The site on the SsgA family sporulation/cell division regulator from Streptomyces poses a mixed chemical problem. Its strands display valines and a tryptophan among charged side chains, and the adjoining loops are rich in aspartate and glutamate. A binder has to cover nonpolar surface while accommodating polar groups that would otherwise be satisfied by water.

Target sequence: MSVVEQYTRAHIVTDAEDDPDAVRVVLRYDPDADPLSVQVGLPGPAEWTFSRSLLEDGLRAPAESGDVRVWPCGRVQAVLEFHSPEGVDVVQFDVKSLTRFLLRTYTAEPVRN

The binder is a nanobody (VHH) with this starting sequence: QVQLVESGGGLVQPGGSLRLSCAASGFTFRNGIMTWVRQAPGKGPEWIATIYFDGFTKYDDSTKGRFTISRDNAKNTLYLQMTSLKPEDTALYYCAKKKFRRLGSSNGGADYRGPGTQVTVSS

This is the structural model for those sequences.
Amino acid sequence: MSVVEQYTRAHIVTDAEDDPDAVRVVLRYDPDADPLSVQVGLPGPAEWTFSRSLLEDGLRAPAESGDVRVWPCGRVQAVLEFHSPEGVDVVQFDVKSLTRFLLRTYTAEPVRN
Amino acid sequence: QVQLVESGGGLVQPGGSLRLSCAASGFTFRNGIMTWVRQAPGKGPEWIATIYFDGFTKYDDSTKGRFTISRDNAKNTLYLQMTSLKPEDTALYYCAKKKFRRLGSSNGGADYRGPGTQVTVSS
Repeated sequence: MSVVEQYTRAHIVTDAEDDPDAVRVVLRYDPDADPLSVQVGLPGPAEWTFSRSLLEDGLRAPAESGDVRVWPCGRVQAVLEFHSPEGVDVVQFDVKSLTRFLLRTYTAEPVRN
Repeated sequence: QVQLVESGGGLVQPGGSLRLSCAASGFTFRNGIMTWVRQAPGKGPEWIATIYFDGFTKYDDSTKGRFTISRDNAKNTLYLQMTSLKPEDTALYYCAKKKFRRLGSSNGGADYRGPGTQVTVSS
């Protein structure tokens, strides 16, 4: 039982003047498939795979790799950007939710030797 | 709808400076992810800089240190300050707004852009 799956609420940032939509996002980590990557499932649907280290680095300072960018937003939130030909998804998370997920991924990591 | 209009281009001597402006309307400007792009005749578009809604900026290495992107959210205006201009900087300069993927309407396609302002660096 090493797969970590966390459902969390996040807000999609838009360029409209309305409040951002609150959505349910799934955070996933499967160490048997790839212990270095995490997955984010967005409505619509869209699933993104990127390195766990990108997520960790982005919580401290803006970081990017490929089509994914992560950066801290104020004191308690972080923004994930997912770039595609259809446009960008800009998703704002509570840092506590992301930190909890990351901690769970380390307890699920396979131990070798 | 989204409208972007550039201004401030013109003819300038090598070593000179210009400030380009991009007036924006039709969206919540403070939430926009804005870029400057240039295109010289016979070449493809060249990304210059991006400014994010929290003020973070990113630059292409070729113009880093000479060009500065900035924004004034109170005036809904994006800027590009250019210094130490070279003949190789001659191009059509335009601002662009990243298209947000939105459930329910937006499909794929190009970012929104303005018609551009010409910058010519020549003796």

All structures and effects on binding are computed rather than measured, and reflect how a structure prediction model judges the interface. Numbering runs sequentially along each chain, without an antibody scheme. Each trial makes one mutation in the incumbent, the best design so far, and only improvements are carried forward.

Trial 1 makes F100P in CDR3, where the phenylalanine rests against target V13, T14, V88 and V90. Computed binding goes down. The variant cannot be placed reliably on the target, but proline probably covers less of this largely nonpolar patch and may also distort the loop.

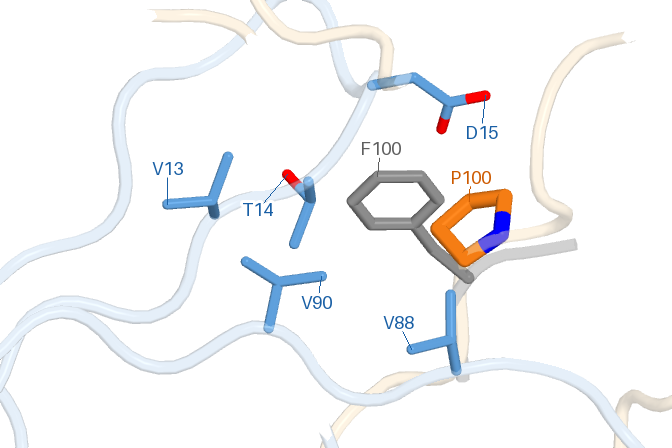
F100P beside target V13, T14, D15, V88 and V90, with the old side chain in gray, the new one in orange and target residues in blue. The close-ups each come from a single predicted structure, whose polar contacts are dashed; the description keeps to bonds found in a majority of the models.

In trial 2, Y52D replaces a CDR2 tyrosine that lies against target R69 and E81. The mutation is predicted to destabilize the complex, and no dependable binding geometry emerges. Aspartate gives up the broad ring surface and may be repelled by E81.

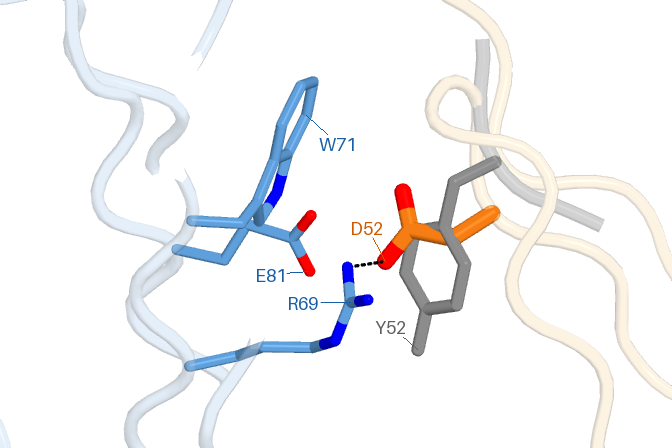
Y52D with target R69, W71 and E81.

Trial 3 tests G109K at a CDR3 glycine with no consistent target contact. The prediction is essentially unchanged. Lysine does not engage the target either, which may explain the tolerance. Elsewhere, binder I33 meets target V88 and binder D54 pairs with target R69, without net benefit.

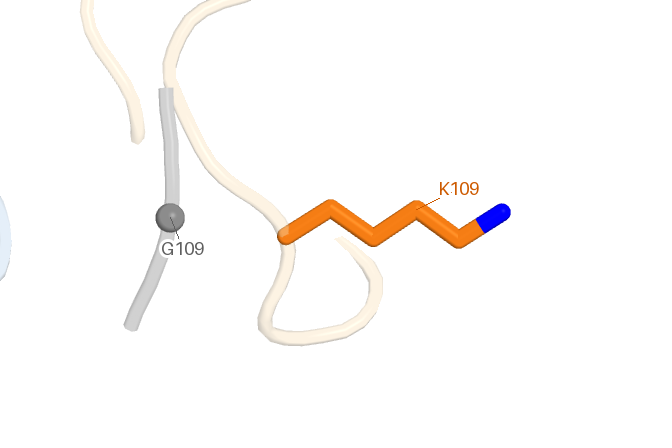
G109K, with the old binder overlaid on the new pose and no target residue close enough to draw.

Trial 4, F100T, puts a small, branched, polar residue in place of the ring that contacts target V13, T14, V88 and V90. It comes out behind in the prediction. Its contacts are uncertain, although threonine is plausibly too short to span these valines.

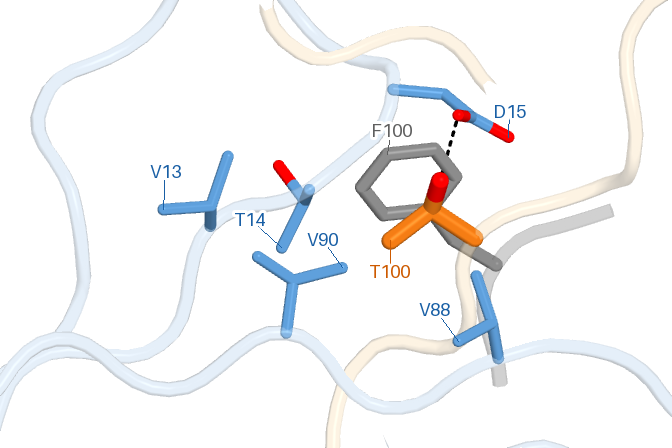
F100T with target V13, T14, D15, V88 and V90.

G108R, in trial 5, changes another CDR3 glycine that lacks a regular partner on the target. Computed binding holds level. The arginine finds no lasting contact, and binder T28 loses a hydrogen bond to the backbone of target D15. Positive charge apparently adds little without a partner in reach.

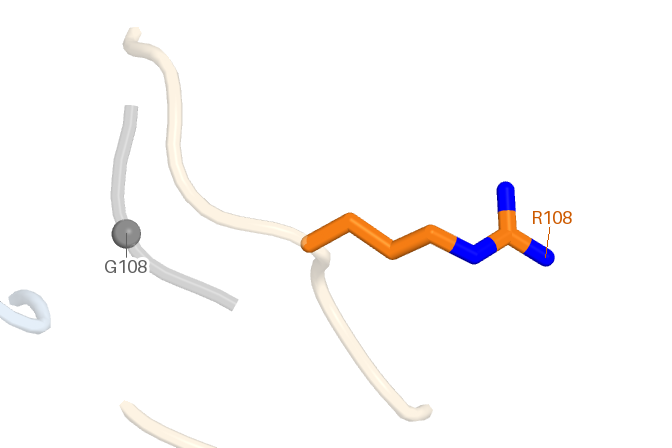
G108R, with the old binder superposed on the new pose and no target residue within drawing range.

Trial 6 reverses a CDR3 charge with K99D, at a residue whose backbone hydrogen-bonds to that of target V88. The change is expected to reduce affinity, and it leaves the binder's placement unresolved. Aspartate could in principle make the same backbone bond, so repulsion from nearby target E86 is a possible cause.

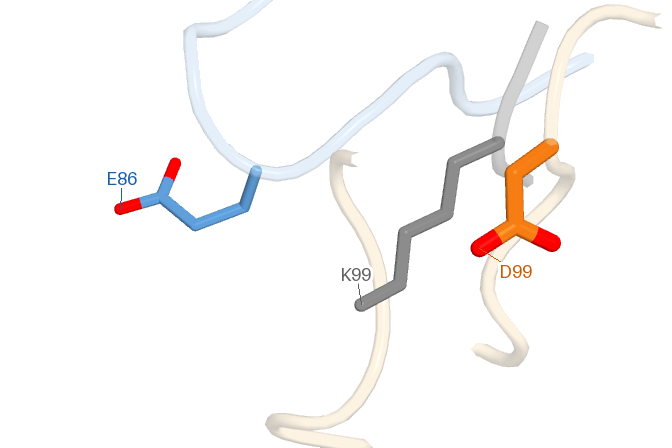
K99D with target E86.

In trial 7, F100K offers a long, flexible side chain to target V13, T14, V88 and V90, the phenylalanine's partners. Computed binding falls, and the model settles on no trustworthy arrangement. Burying a charge among valines is likely to be costly. Together, the proline, threonine and lysine variants suggest a need for nonpolar bulk here.

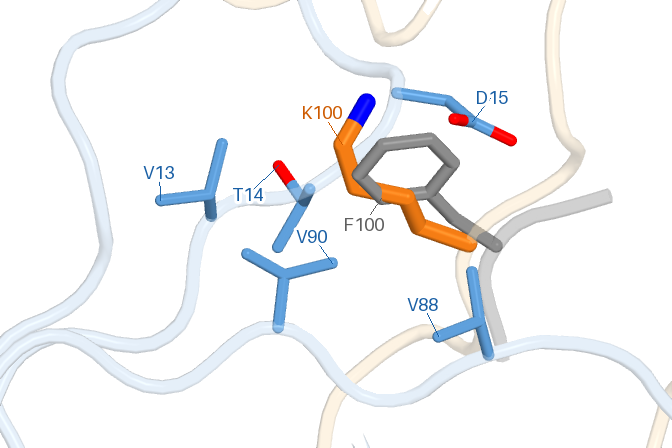
F100K with target V13, T14, D15, V88 and V90.

Trial 8 makes T28I in CDR1. The threonine touches target D15, shares a backbone hydrogen bond with it, and makes further hydrogen bonds to the main chain of D15, A16 and E17. The variant comes out ahead in the prediction and becomes the incumbent. Isoleucine retains the bond between backbones and lies along target D15, A16, E17 and D18, suggesting that broader packing outweighs the lost hydroxyl. Binder N31 also gains contact with target D15, I33 with target V88, and D54 forms a salt bridge with target R69. Meanwhile, binder F53 and F56 release target V13 and P62, respectively.

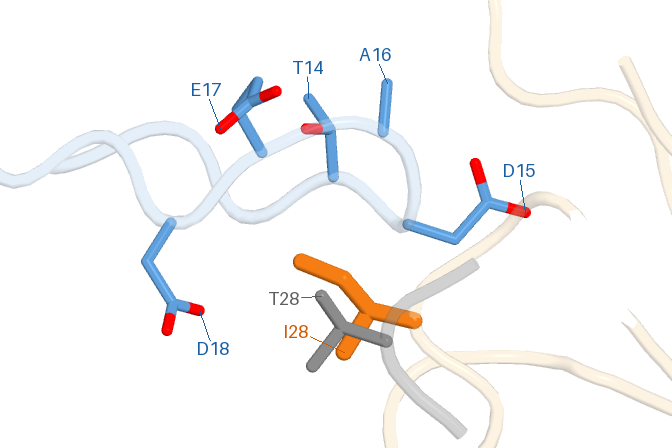
T28I with target T14, D15, A16, E17 and D18.

Trial 9, I33W, enlarges a CDR1 side chain that now touches target V88. Computed binding drops sharply. No credible bound structure is obtained, but the indole may be too large for the space beside V88 and push the surfaces apart.

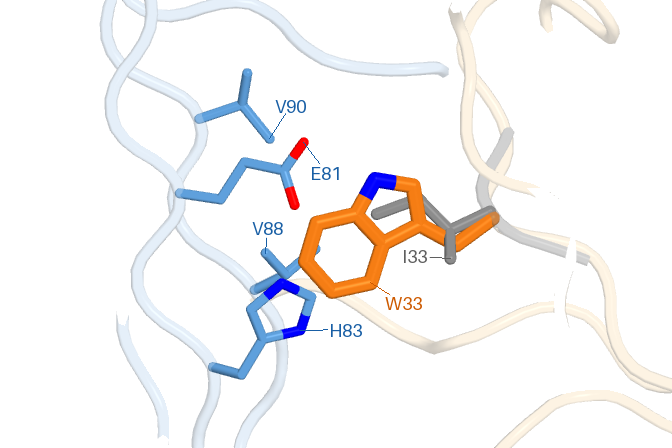
I33W overlaid on the earlier design's pose, with target E81, H83, V88 and V90.

In trial 10, K58N alters a CDR2 lysine that leans on target E64 and forms a salt bridge with it. This mutation is predicted to destabilize the complex. The resulting geometry is uncertain, although a shorter, neutral asparagine presumably cannot replace the ion pair.

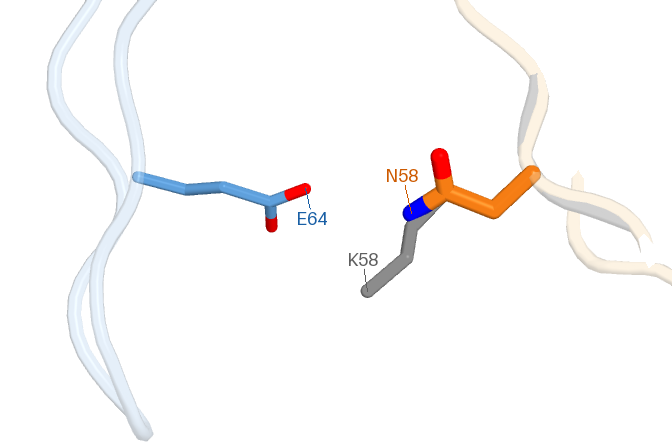
K58N superposed on the earlier design's pose, with target E64.

Trial 11 introduces F53I in CDR2, where the ring sits against target W71 and V90. Computed binding goes up by a large margin, and I53 joins I28 in the incumbent. Isoleucine touches the same residues, while binder K99 gains a hydrogen bond to the backbone of target P85. A compact, branched side chain may fit better beside the tryptophan, although the contacts alone do not explain the size of the gain.

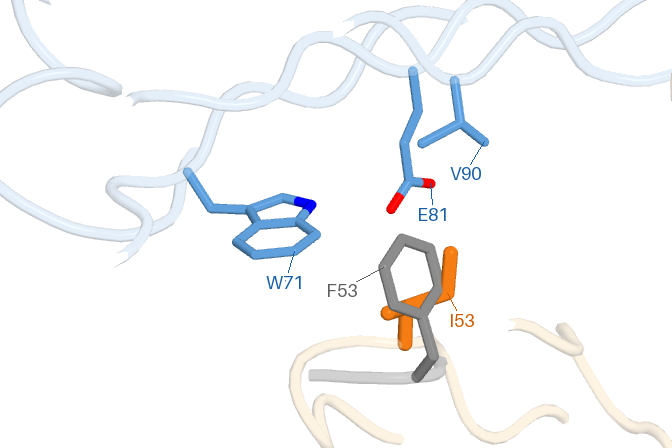
F53I with target W71, E81 and V90.

Trial 12, R101G, removes a CDR3 side chain. The arginine contacts target E86, G87 and D89, forms a salt bridge with D89, and hydrogen-bonds to the backbones of P43 and V88. Expected affinity stays about the same, so R101 remains. Glycine keeps only the main-chain bond to V88, and binder N31 loses its packing against target D15. The loop may compensate, since binder L103 now reaches target L42 and D89, and binder G104 makes a backbone hydrogen bond with D15.

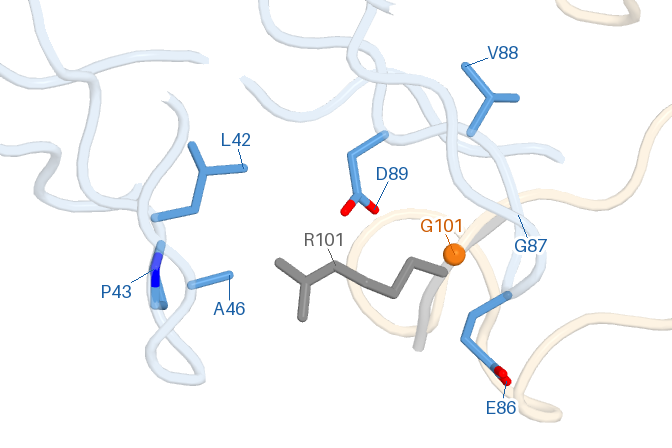
R101G with target L42, P43, A46, E86, G87, V88 and D89.

In trial 13, K99N neutralizes a lysine that lies over target E86 and G87 and bonds to the backbones of P85 and V88. The variant draws level in the prediction. Asparagine preserves the V88 bond and adds one to the E86 backbone, while binder R101 loses its bond to target P43. Read alongside K99D, this suggests that position 99 can do without positive charge but tolerates negative charge poorly.

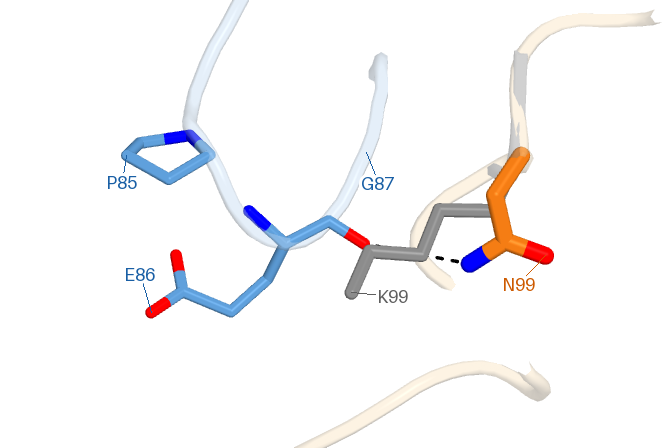
K99N with target P85, E86 and G87.

Trial 14 applies K58R to the lysine paired with target E64. Computed binding shows no clear change. Arginine maintains the salt bridge, and binder F56 also comes to touch E64. The contrast with asparagine implies that a long, positive side chain is what matters.

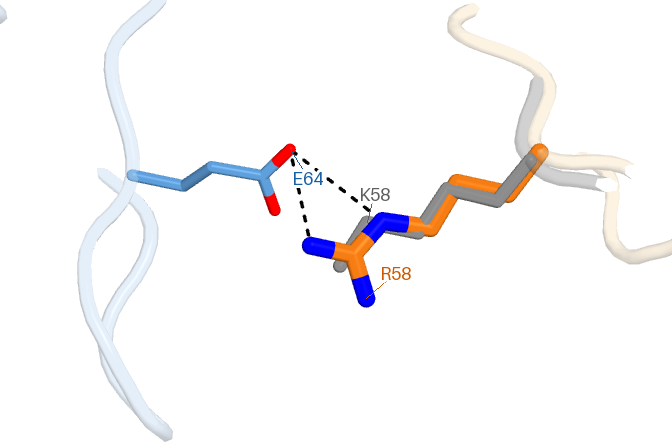
K58R with target E64.

Trial 15 makes D54T in CDR2. The aspartate forms a salt bridge with target R69 and rests on W71, but also sits near the like charge of target E81. The mutation is expected to reduce affinity substantially. Threonine keeps the W71 contact and loses the salt bridge, so pairing with R69 appears to be worth much more than relief from E81.

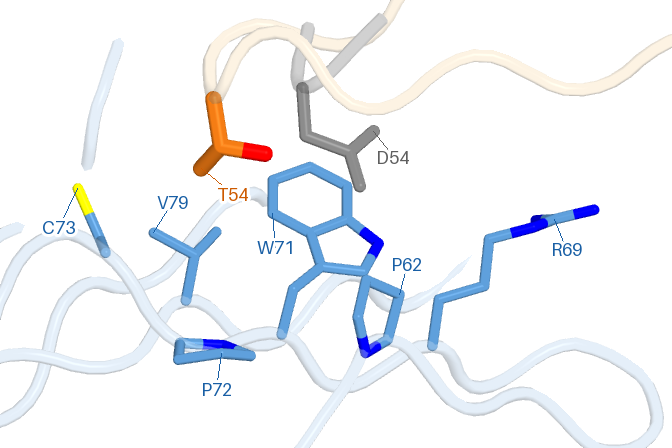
D54T with target P62, R69, W71, P72, C73 and V79.

In trial 16, L103F exchanges a CDR3 leucine that touches target I12 and P43. The predicted stability of the complex is about the same. Phenylalanine meets the same partners, so its extra surface seems to go unused.

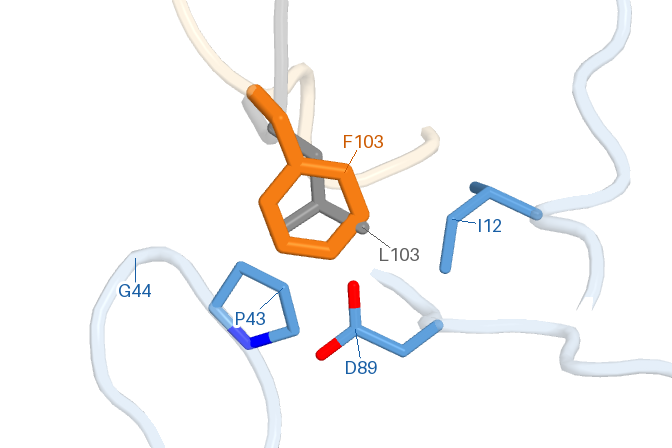
L103F with target I12, P43, G44 and D89.

Trial 17 tests F27M in CDR1, where the ring lies against target D15. The mutation is predicted to stabilize the complex and is retained. Methionine keeps the D15 contact, and its backbone gains a hydrogen bond to target E17. The more flexible side chain may let CDR1 settle against this acidic loop.

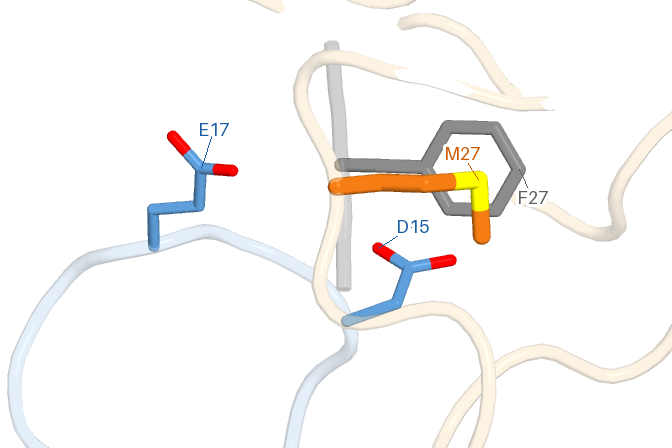
F27M with target D15 and E17.

The best design overall carries F27M, T28I and F53I, and comes out far ahead of the start in the prediction, with a confidently modelled interface.

Final sequence: QVQLVESGGGLVQPGGSLRLSCAASGMIFRNGIMTWVRQAPGKGPEWIATIYIDGFTKYDDSTKGRFTISRDNAKNTLYLQMTSLKPEDTALYYCAKKKFRRLGSSNGGADYRGPGTQVTVSS

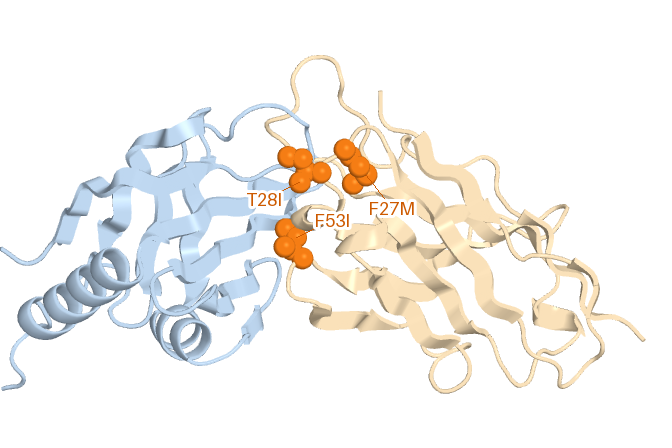
The whole final complex, with the target in pale blue, the binder in pale orange and side chains that differ from the start as orange spheres.

The predictions favor a binder that covers this target's nonpolar surface with side chains of matched size. Binder F100 supplies a large hydrophobic group over target V13, V88 and V90, whereas isoleucine is preferred to phenylalanine at position 53, against target W71, and to tryptophan at position 33, against V88. Along the target loop from D15 to E17, methionine at 27 and isoleucine at 28 combine packing with backbone hydrogen bonds.

Around these contacts, the predictions favor tyrosine at 52, aspartate at 54 to pair with target R69, and lysine or arginine at 58 to pair with target E64. Binder K97 also pairs with target D15, although no trial tests it. Positions 99 and 101 hold target V88 through their backbones and allow some side-chain freedom, while a ring at 103 or positive charge at 108 or 109 brings no computed gain. The changes to avoid are proline or polar residues at 100, excess bulk at 33, aspartate at 52 or 99, and loss of the salt bridges at 54 and 58.